# Minibinder changes against a Burkholderia Imm1 family immunity protein

The target was an Imm1 family immunity protein from Burkholderia.

Target sequence: MYADDFDGENEVATLDELIEFLGRKPAFNANNFTLTFEDDGFPQLNIFSKDEIAVVYYMDAGENFVSQGRSREVAVETFYENKLGGEVKLAKSCVVAKDEAIEAAKQFFSTRKRPDVLSWDEL

Starting binder sequence: MKRKLRNLMIKIALMLLHSDFISVPVFVEIMKLISQMVKGEPGAFEKLEELLEDIKDEKNDEELDKFLELFKELMKEYDEEEKKEQ

Predicted starting complex, target first:
Amino acid sequence: MYADDFDGENEVATLDELIEFLGRKPAFNANNFTLTFEDDGFPQLNIFSKDEIAVVYYMDAGENFVSQGRSREVAVETFYENKLGGEVKLAKSCVVAKDEAIEAAKQFFSTRKRPDVLSWDEL
Amino acid sequence: MKRKLRNLMIKIALMLLHSDFISVPVFVEIMKLISQMVKGEPGAFEKLEELLEDIKDEKNDEELDKFLELFKELMKEYDEEEKKEQ
Repeated sequence: MYADDFDGENEVATLDELIEFLGRKPAFNANNFTLTFEDDGFPQLNIFSKDEIAVVYYMDAGENFVSQGRSREVAVETFYENKLGGEVKLAKSCVVAKDEAIEAAKQFFSTRKRPDVLSWDEL
Repeated sequence: MKRKLRNLMIKIALMLLHSDFISVPVFVEIMKLISQMVKGEPGAFEKLEELLEDIKDEKNDEELDKFLELFKELMKEYDEEEKKEQ
């Protein structure tokens, strides 16, 4: 599986390698992971990670989803697109625990399908 | 290299959506055209250029223009990388 982050292009071959990779926090106690199997980039799992929280996207060209969290607060959380910053303000309603994002990534690795360990909002 | 260029185009599309520069239907169309372009479908590159130009003309926003120009540059680089893999 291709597994890219703030530090560039990588690959993981096992769940243990994936879990270790998802622990990386190169800047801002944060990362932005892009997980794909195919060179065309779809389906893709994209994870914005900061501290102990995340926002997860599942994207398959015309079928795109964002994680549905528990917060009803009308506010934003700041994440980062790259190690130099690139602030991305995402709705708190999309925020999940980082551990939940890791479980979603493990399920994506194993099935190559949209993880069902998360609730999703269609985009 | 092509994987990085594709990933950046997708990230820009996400940022355009979250900044309210584009609607959900426009975002979905961009994502479909990115998929078609990276699969080598004839005419996908030109259709995506036309869509970006339509967005530019409709909004007339300087920050948006910077994102769209970057997107077009990534498209050109992707196309050049694809030709090298002949």

All structures and binding outcomes here are computed predictions, with no affinity measurements behind them.

1. The first mutant, V24G/V28A, changed two helix 2 valines that lay against target L123 and G62, respectively. The pair was predicted to be beneficial, and the mutant replaced the starting design as the incumbent. A28 still met G62, while G24 only grazed L123, which binder L17 now reached. Smaller side chains may have let the helix settle closer.

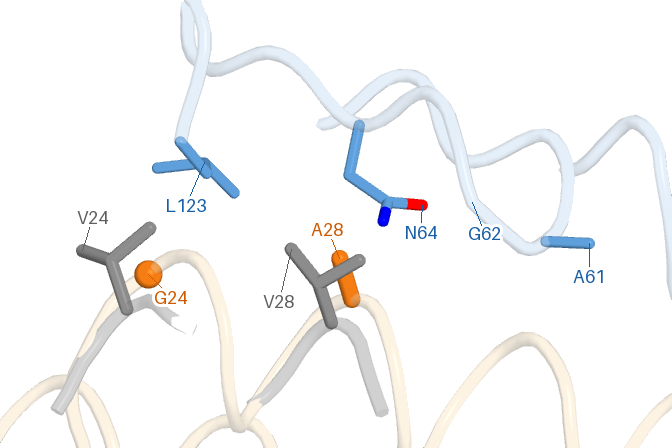
V24G/V28A near target G62 and L123, with old side chains gray, new ones orange and target residues blue. These views use one predicted model apiece and draw its polar contacts as dashes; the text follows the consensus of the predictions, so the two can differ.

2. M15K/K72L changed residues in helices 1 and 4, neither in steady contact with the target. The prediction was beneficial, and both changes were kept. K15 formed a salt bridge with target E81, while L72 stayed off the interface. The new charge pair is the likelier cause, though it was not tested alone.

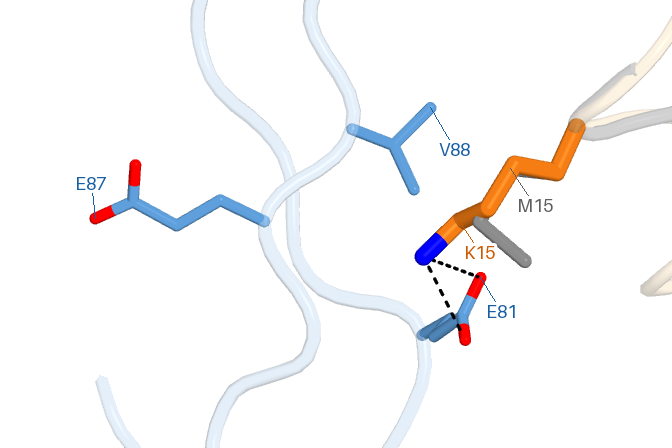
M15K near target E81 and V88.

3. R3G/F27H/S35R altered three contact residues. In helix 1, R3 had formed salt bridges with target D4 and E9. In helix 2, F27 had rested on target M59 and N64, and S35 had hydrogen-bonded to target D40. The mutant was predicted to be strongly deleterious. G3 made no steady contact and H27 lost M59. R35 gained a salt bridge with D40, which apparently could not offset the losses.

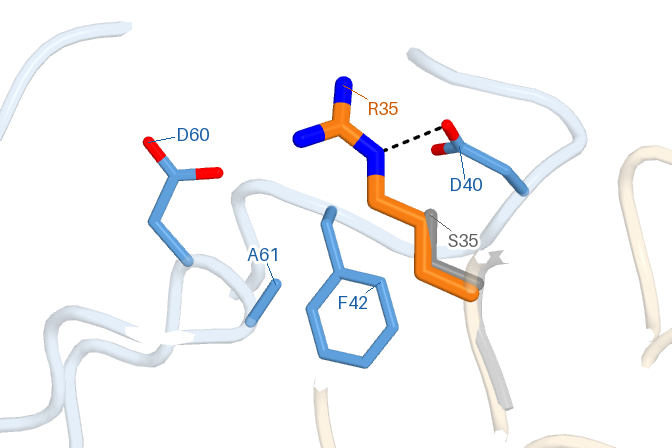
S35R near target D40, F42 and A61.

4. R3K/K4P/F27H changed the same arginine and phenylalanine along with K4, whose backbone hydrogen-bonded to target E9. This combination was predicted to be strongly deleterious. K3 paired with target D39 instead of D4 and E9, P4 lost the backbone bond, and H27 again lacked target M59. Lysine cannot reproduce arginine's spread of hydrogen bonds, and proline has no amide hydrogen to donate, so either could have contributed.

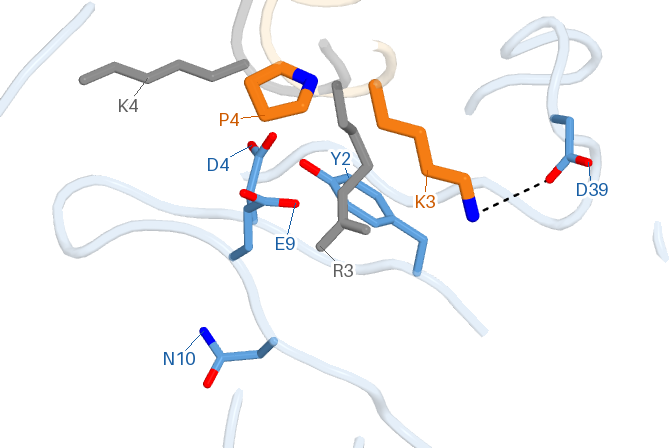
R3K/K4P near target D4, E9 and D39.

5. In M1L/R6Q/F27M, the old M1 had only brushed target E9, R6 in helix 1 had hydrogen-bonded to the backbone of target E38 and D39, and F27 had touched target M59 and N64. A strongly deleterious effect was predicted. L1 made no steady contact, Q6 bonded to the backbone of target D39 and D40, and M27 kept only N64. Removing a positive charge beside this acidic loop was plausibly part of the cost.

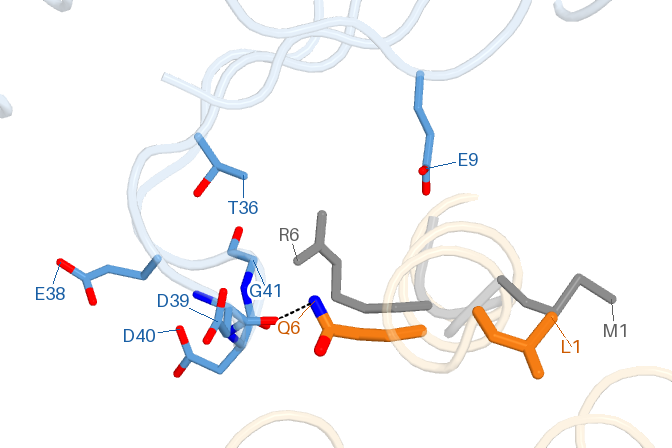
M1L/R6Q near target E9, E38, D39 and D40.

6. M1S/M31N/K84A replaced the N-terminal methionine near target E9, a helix 2 methionine against target F42 and A61, and a helix 4 lysine with no steady contact. Predicted to be beneficial, this mutant became the incumbent. S1 hydrogen-bonded to E9, and N31 kept both neighbors while adding a hydrogen bond to target N64. A84 stayed off the interface. Shorter polar side chains seemed to suit the first two sites.

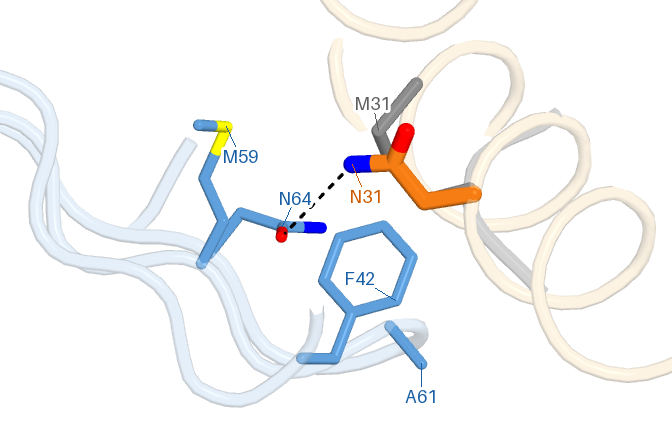
M31N near target F42, A61 and N64.

7. F27L/Y78F changed the ring that now lay against target M59, N64 and L123, plus a helix 4 tyrosine without steady target contact. The result was predicted to be neutral, so the incumbent stayed. L27 only skimmed N64 and L123, and F78 remained away from the target. Binder L14 switched from target F48 to M59, perhaps making up for the missing ring.

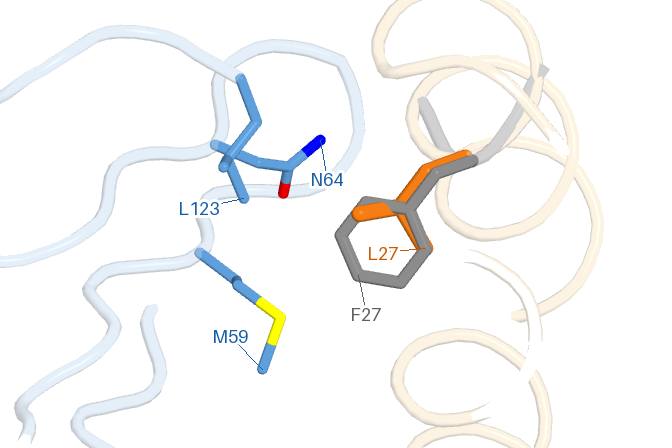
F27L near target M59, N64 and L123.

8. R3Q/A28D changed the arginine paired with target D4 and E9 and the alanine against target G62. Together the changes were predicted to be strongly deleterious. The binder shifted on the target: Q3 bonded to the backbone of target D39, without either salt bridge, and D28 hardly reached G62. Losing a positive charge and adding a negative one probably both suited this acidic surface poorly.

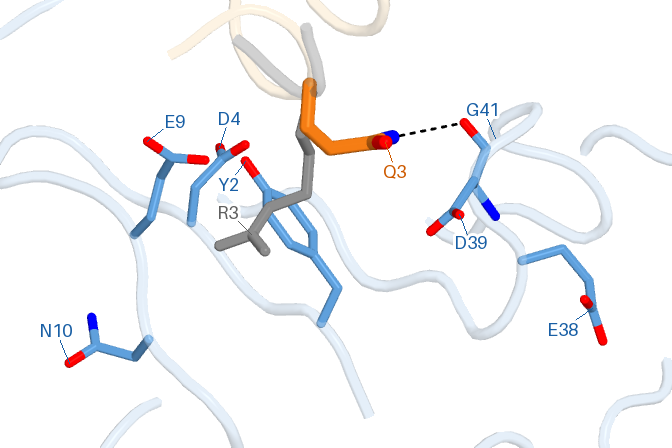
R3Q near target D4, E9 and D39.

9. F27L/K39R combined the leucine substitution with a change to the helix 2 lysine that formed a salt bridge with target D40. The prediction was neutral, and neither change was adopted. R39 preserved the salt bridge, suggesting that either basic residue could serve there. L27 again made only faint contact, with binder L14 reaching target M59.

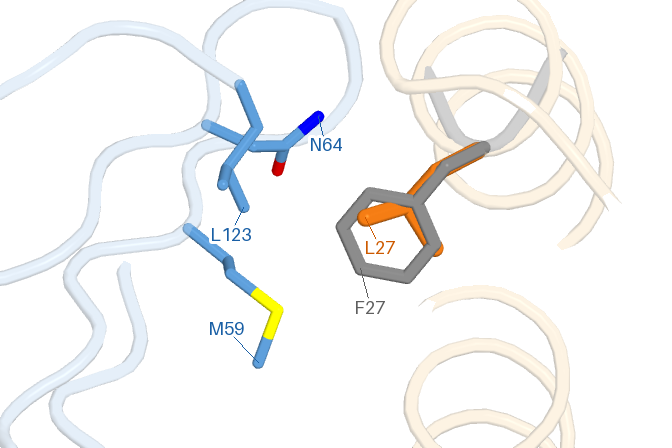
F27L beside target M59, N64 and L123.

10. A13G/H18I/F27L added two helix 1 changes to F27L. A13 had no steady target contact, whereas H18 sat among target F48, Y57, V88 and L90 and hydrogen-bonded to Y57. This mutant was predicted to be neutral and was not kept. G13 stayed off the interface, and L27 behaved as before. I18 retained the same neighbors without the hydrogen bond, suggesting that filling this hydrophobic patch mattered more than the bond.

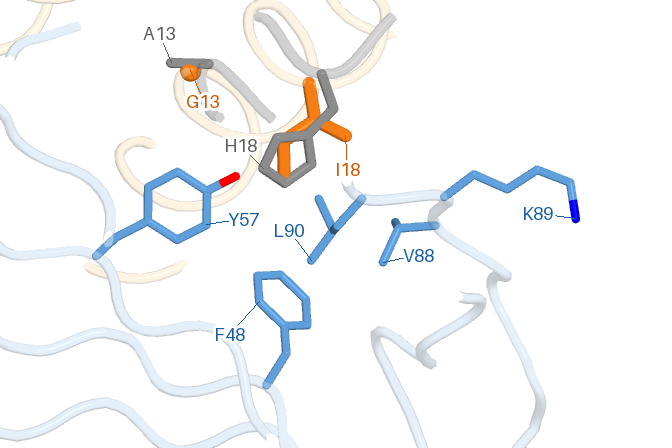
A13G/H18I, with target F48, Y57, V88 and L90.

11. R3E/K4L/V38F changed the two basic residues that bonded to target E9, through side chain and backbone respectively, and a helix 2 valine against target D40. It was predicted to be deleterious. E3 put a negative charge near target E9 and D39, L4 touched E9 without the backbone bond, and F38 still met D40. Repulsion was a likely cost, but the contacts do not explain why this mutant suffered less than the other R3 mutants.

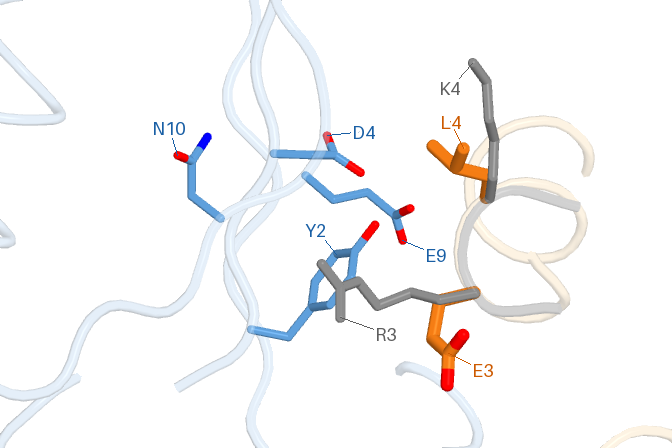
R3E/K4L near target Y2, D4 and E9.

12. S1M/K15M/A28V restored three starting residues, replacing the serine bonded to target E9, the lysine paired with target E81 and the alanine against target G62. The reversion was predicted to be strongly deleterious. M1 bonded to E9 through its backbone, M15 traded the salt bridge for contact with target F48, and V28 still touched G62. This fitted the earlier gains without showing which change mattered most.

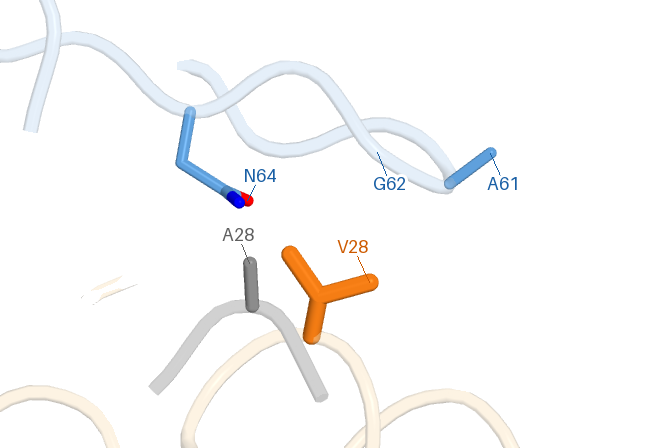
A28V near target A61, G62 and N64.

13. K11L/L14R changed two helix 1 residues: K11 had hydrogen-bonded to target N32, and L14 had lain against target F48 and Y57. The predicted effect was deleterious. L11 touched target E81 but lost the N32 bond. R14 kept both aromatic neighbors and gained a hydrogen bond to target N46. That bond may not have repaid the cost of placing a charge in a hydrophobic site and leucine in a polar one.

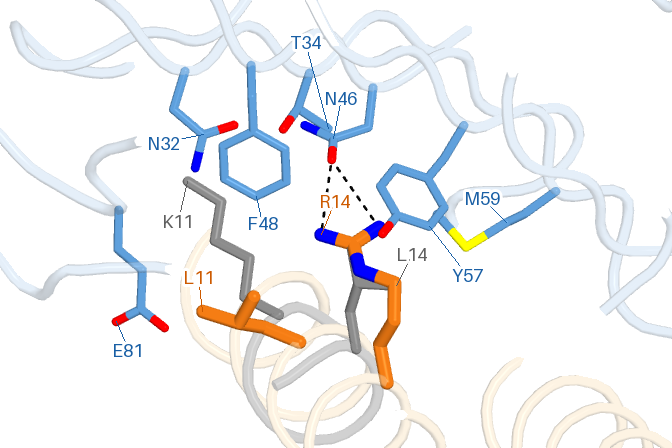
K11L/L14R near target N32, N46, F48, Y57 and E81.

14. I10M/K15Y/S35K replaced a helix 1 isoleucine against target F42 and M59, the lysine paired with target E81, and the serine bonded to target D40. The changes were predicted to be strongly deleterious. The binder moved, with M10 keeping its neighbors and adding target G41, Y15 lying against target V88 and L90, and K35 touching D40 without a hydrogen bond. The added nonpolar contact probably could not replace the lost polar interactions.

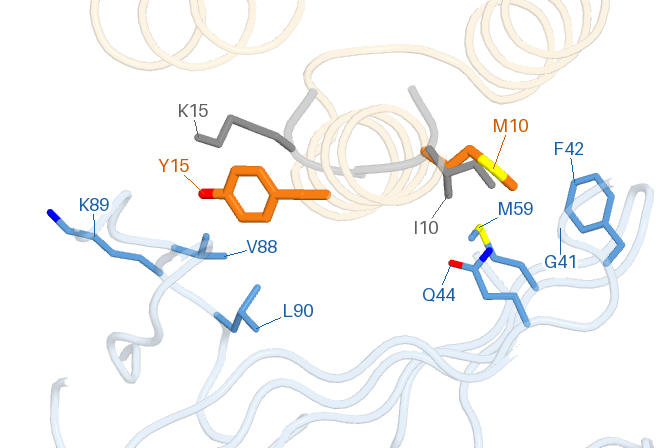
I10M/K15Y near target F42, M59, V88 and L90.

15. K11T/K15Y replaced the helix 1 lysines that bonded to target N32 and E81, respectively. The pair was predicted to be deleterious. Both new residues made only glancing contact with E81, and both bonds disappeared. Long, positively charged side chains appeared better suited to reaching these polar partners.

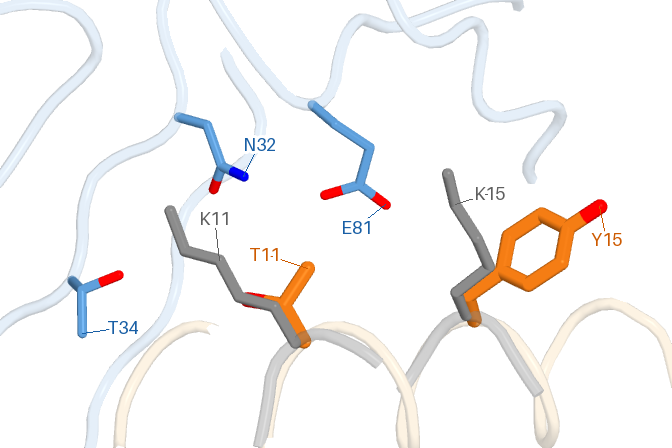
K11T/K15Y near target N32 and E81.

16. A28G/N31M changed the alanine against target G62 and the asparagine bonded to target N64. The prediction was deleterious. G28 only grazed target A61, G62 and N64, while M31 touched target F42 and A61 but lacked the N64 bond. Losing that bond, the alanine's close contact or some helix stability to glycine could each account for the result.

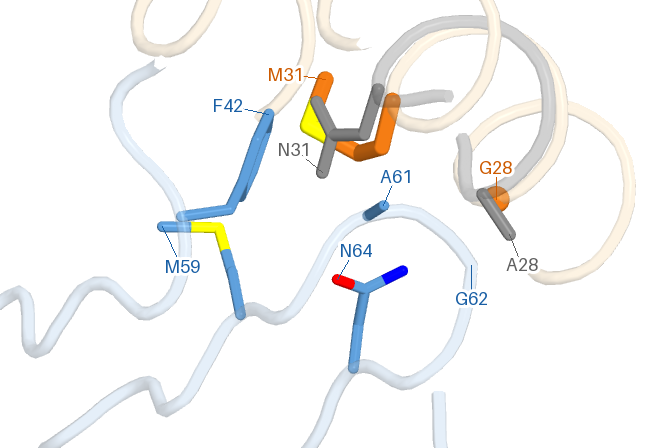
A28G/N31M near target F42, A61, G62 and N64.

The best design overall was mutant 6, which carried M1S/M15K/V24G/V28A/M31N/K72L/K84A. Together these changes were predicted to be strongly beneficial relative to the start, and the interface was modelled with confidence.

Final binder sequence: SKRKLRNLMIKIALKLLHSDFISGPVFAEINKLISQMVKGEPGAFEKLEELLEDIKDEKNDEELDKFLELFLELMKEYDEEEKAEQ

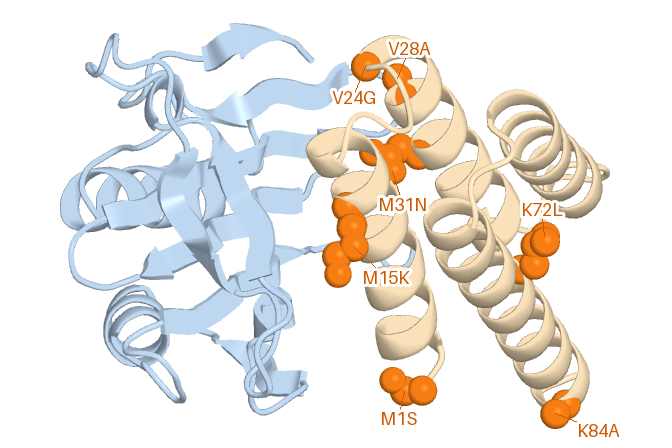
The final complex, with the target pale blue, the binder pale orange and side chains that differ from the start as orange spheres.

The predictions favored a binder with positive charges around a hydrophobic center, although every mutant combined changes and single-position preferences remain inferences. On helix 1, the favored arrangement had R3 at target D4 and E9, R6 along the target's E38 to G41 loop, K11 at target N32 and K15 at target E81. Binder S1, N7 and the K4 backbone added hydrogen bonds to target E9 or D4. In the center, binder I10, L14 and L17 supplied nonpolar contact with target F42, M59, F48, Y57 and L123, and position 18 accepted histidine or isoleucine.

On helix 2, the predictions favored phenylalanine or leucine at 27, alanine at 28 against target G62, and asparagine at 31 to bond with target N64, with glycine retained at 24. Target D40 was served by serine at 35 and either lysine or arginine at 39.

The changes to avoid, on these predictions, were replacing R3 even with lysine, removing the charge at 6, 11 or 15, and adding acidic residues to the binding face. Proline at 4, arginine at 14, histidine or methionine at 27, and long basic side chains at 35 also appeared only in mutants predicted to be deleterious.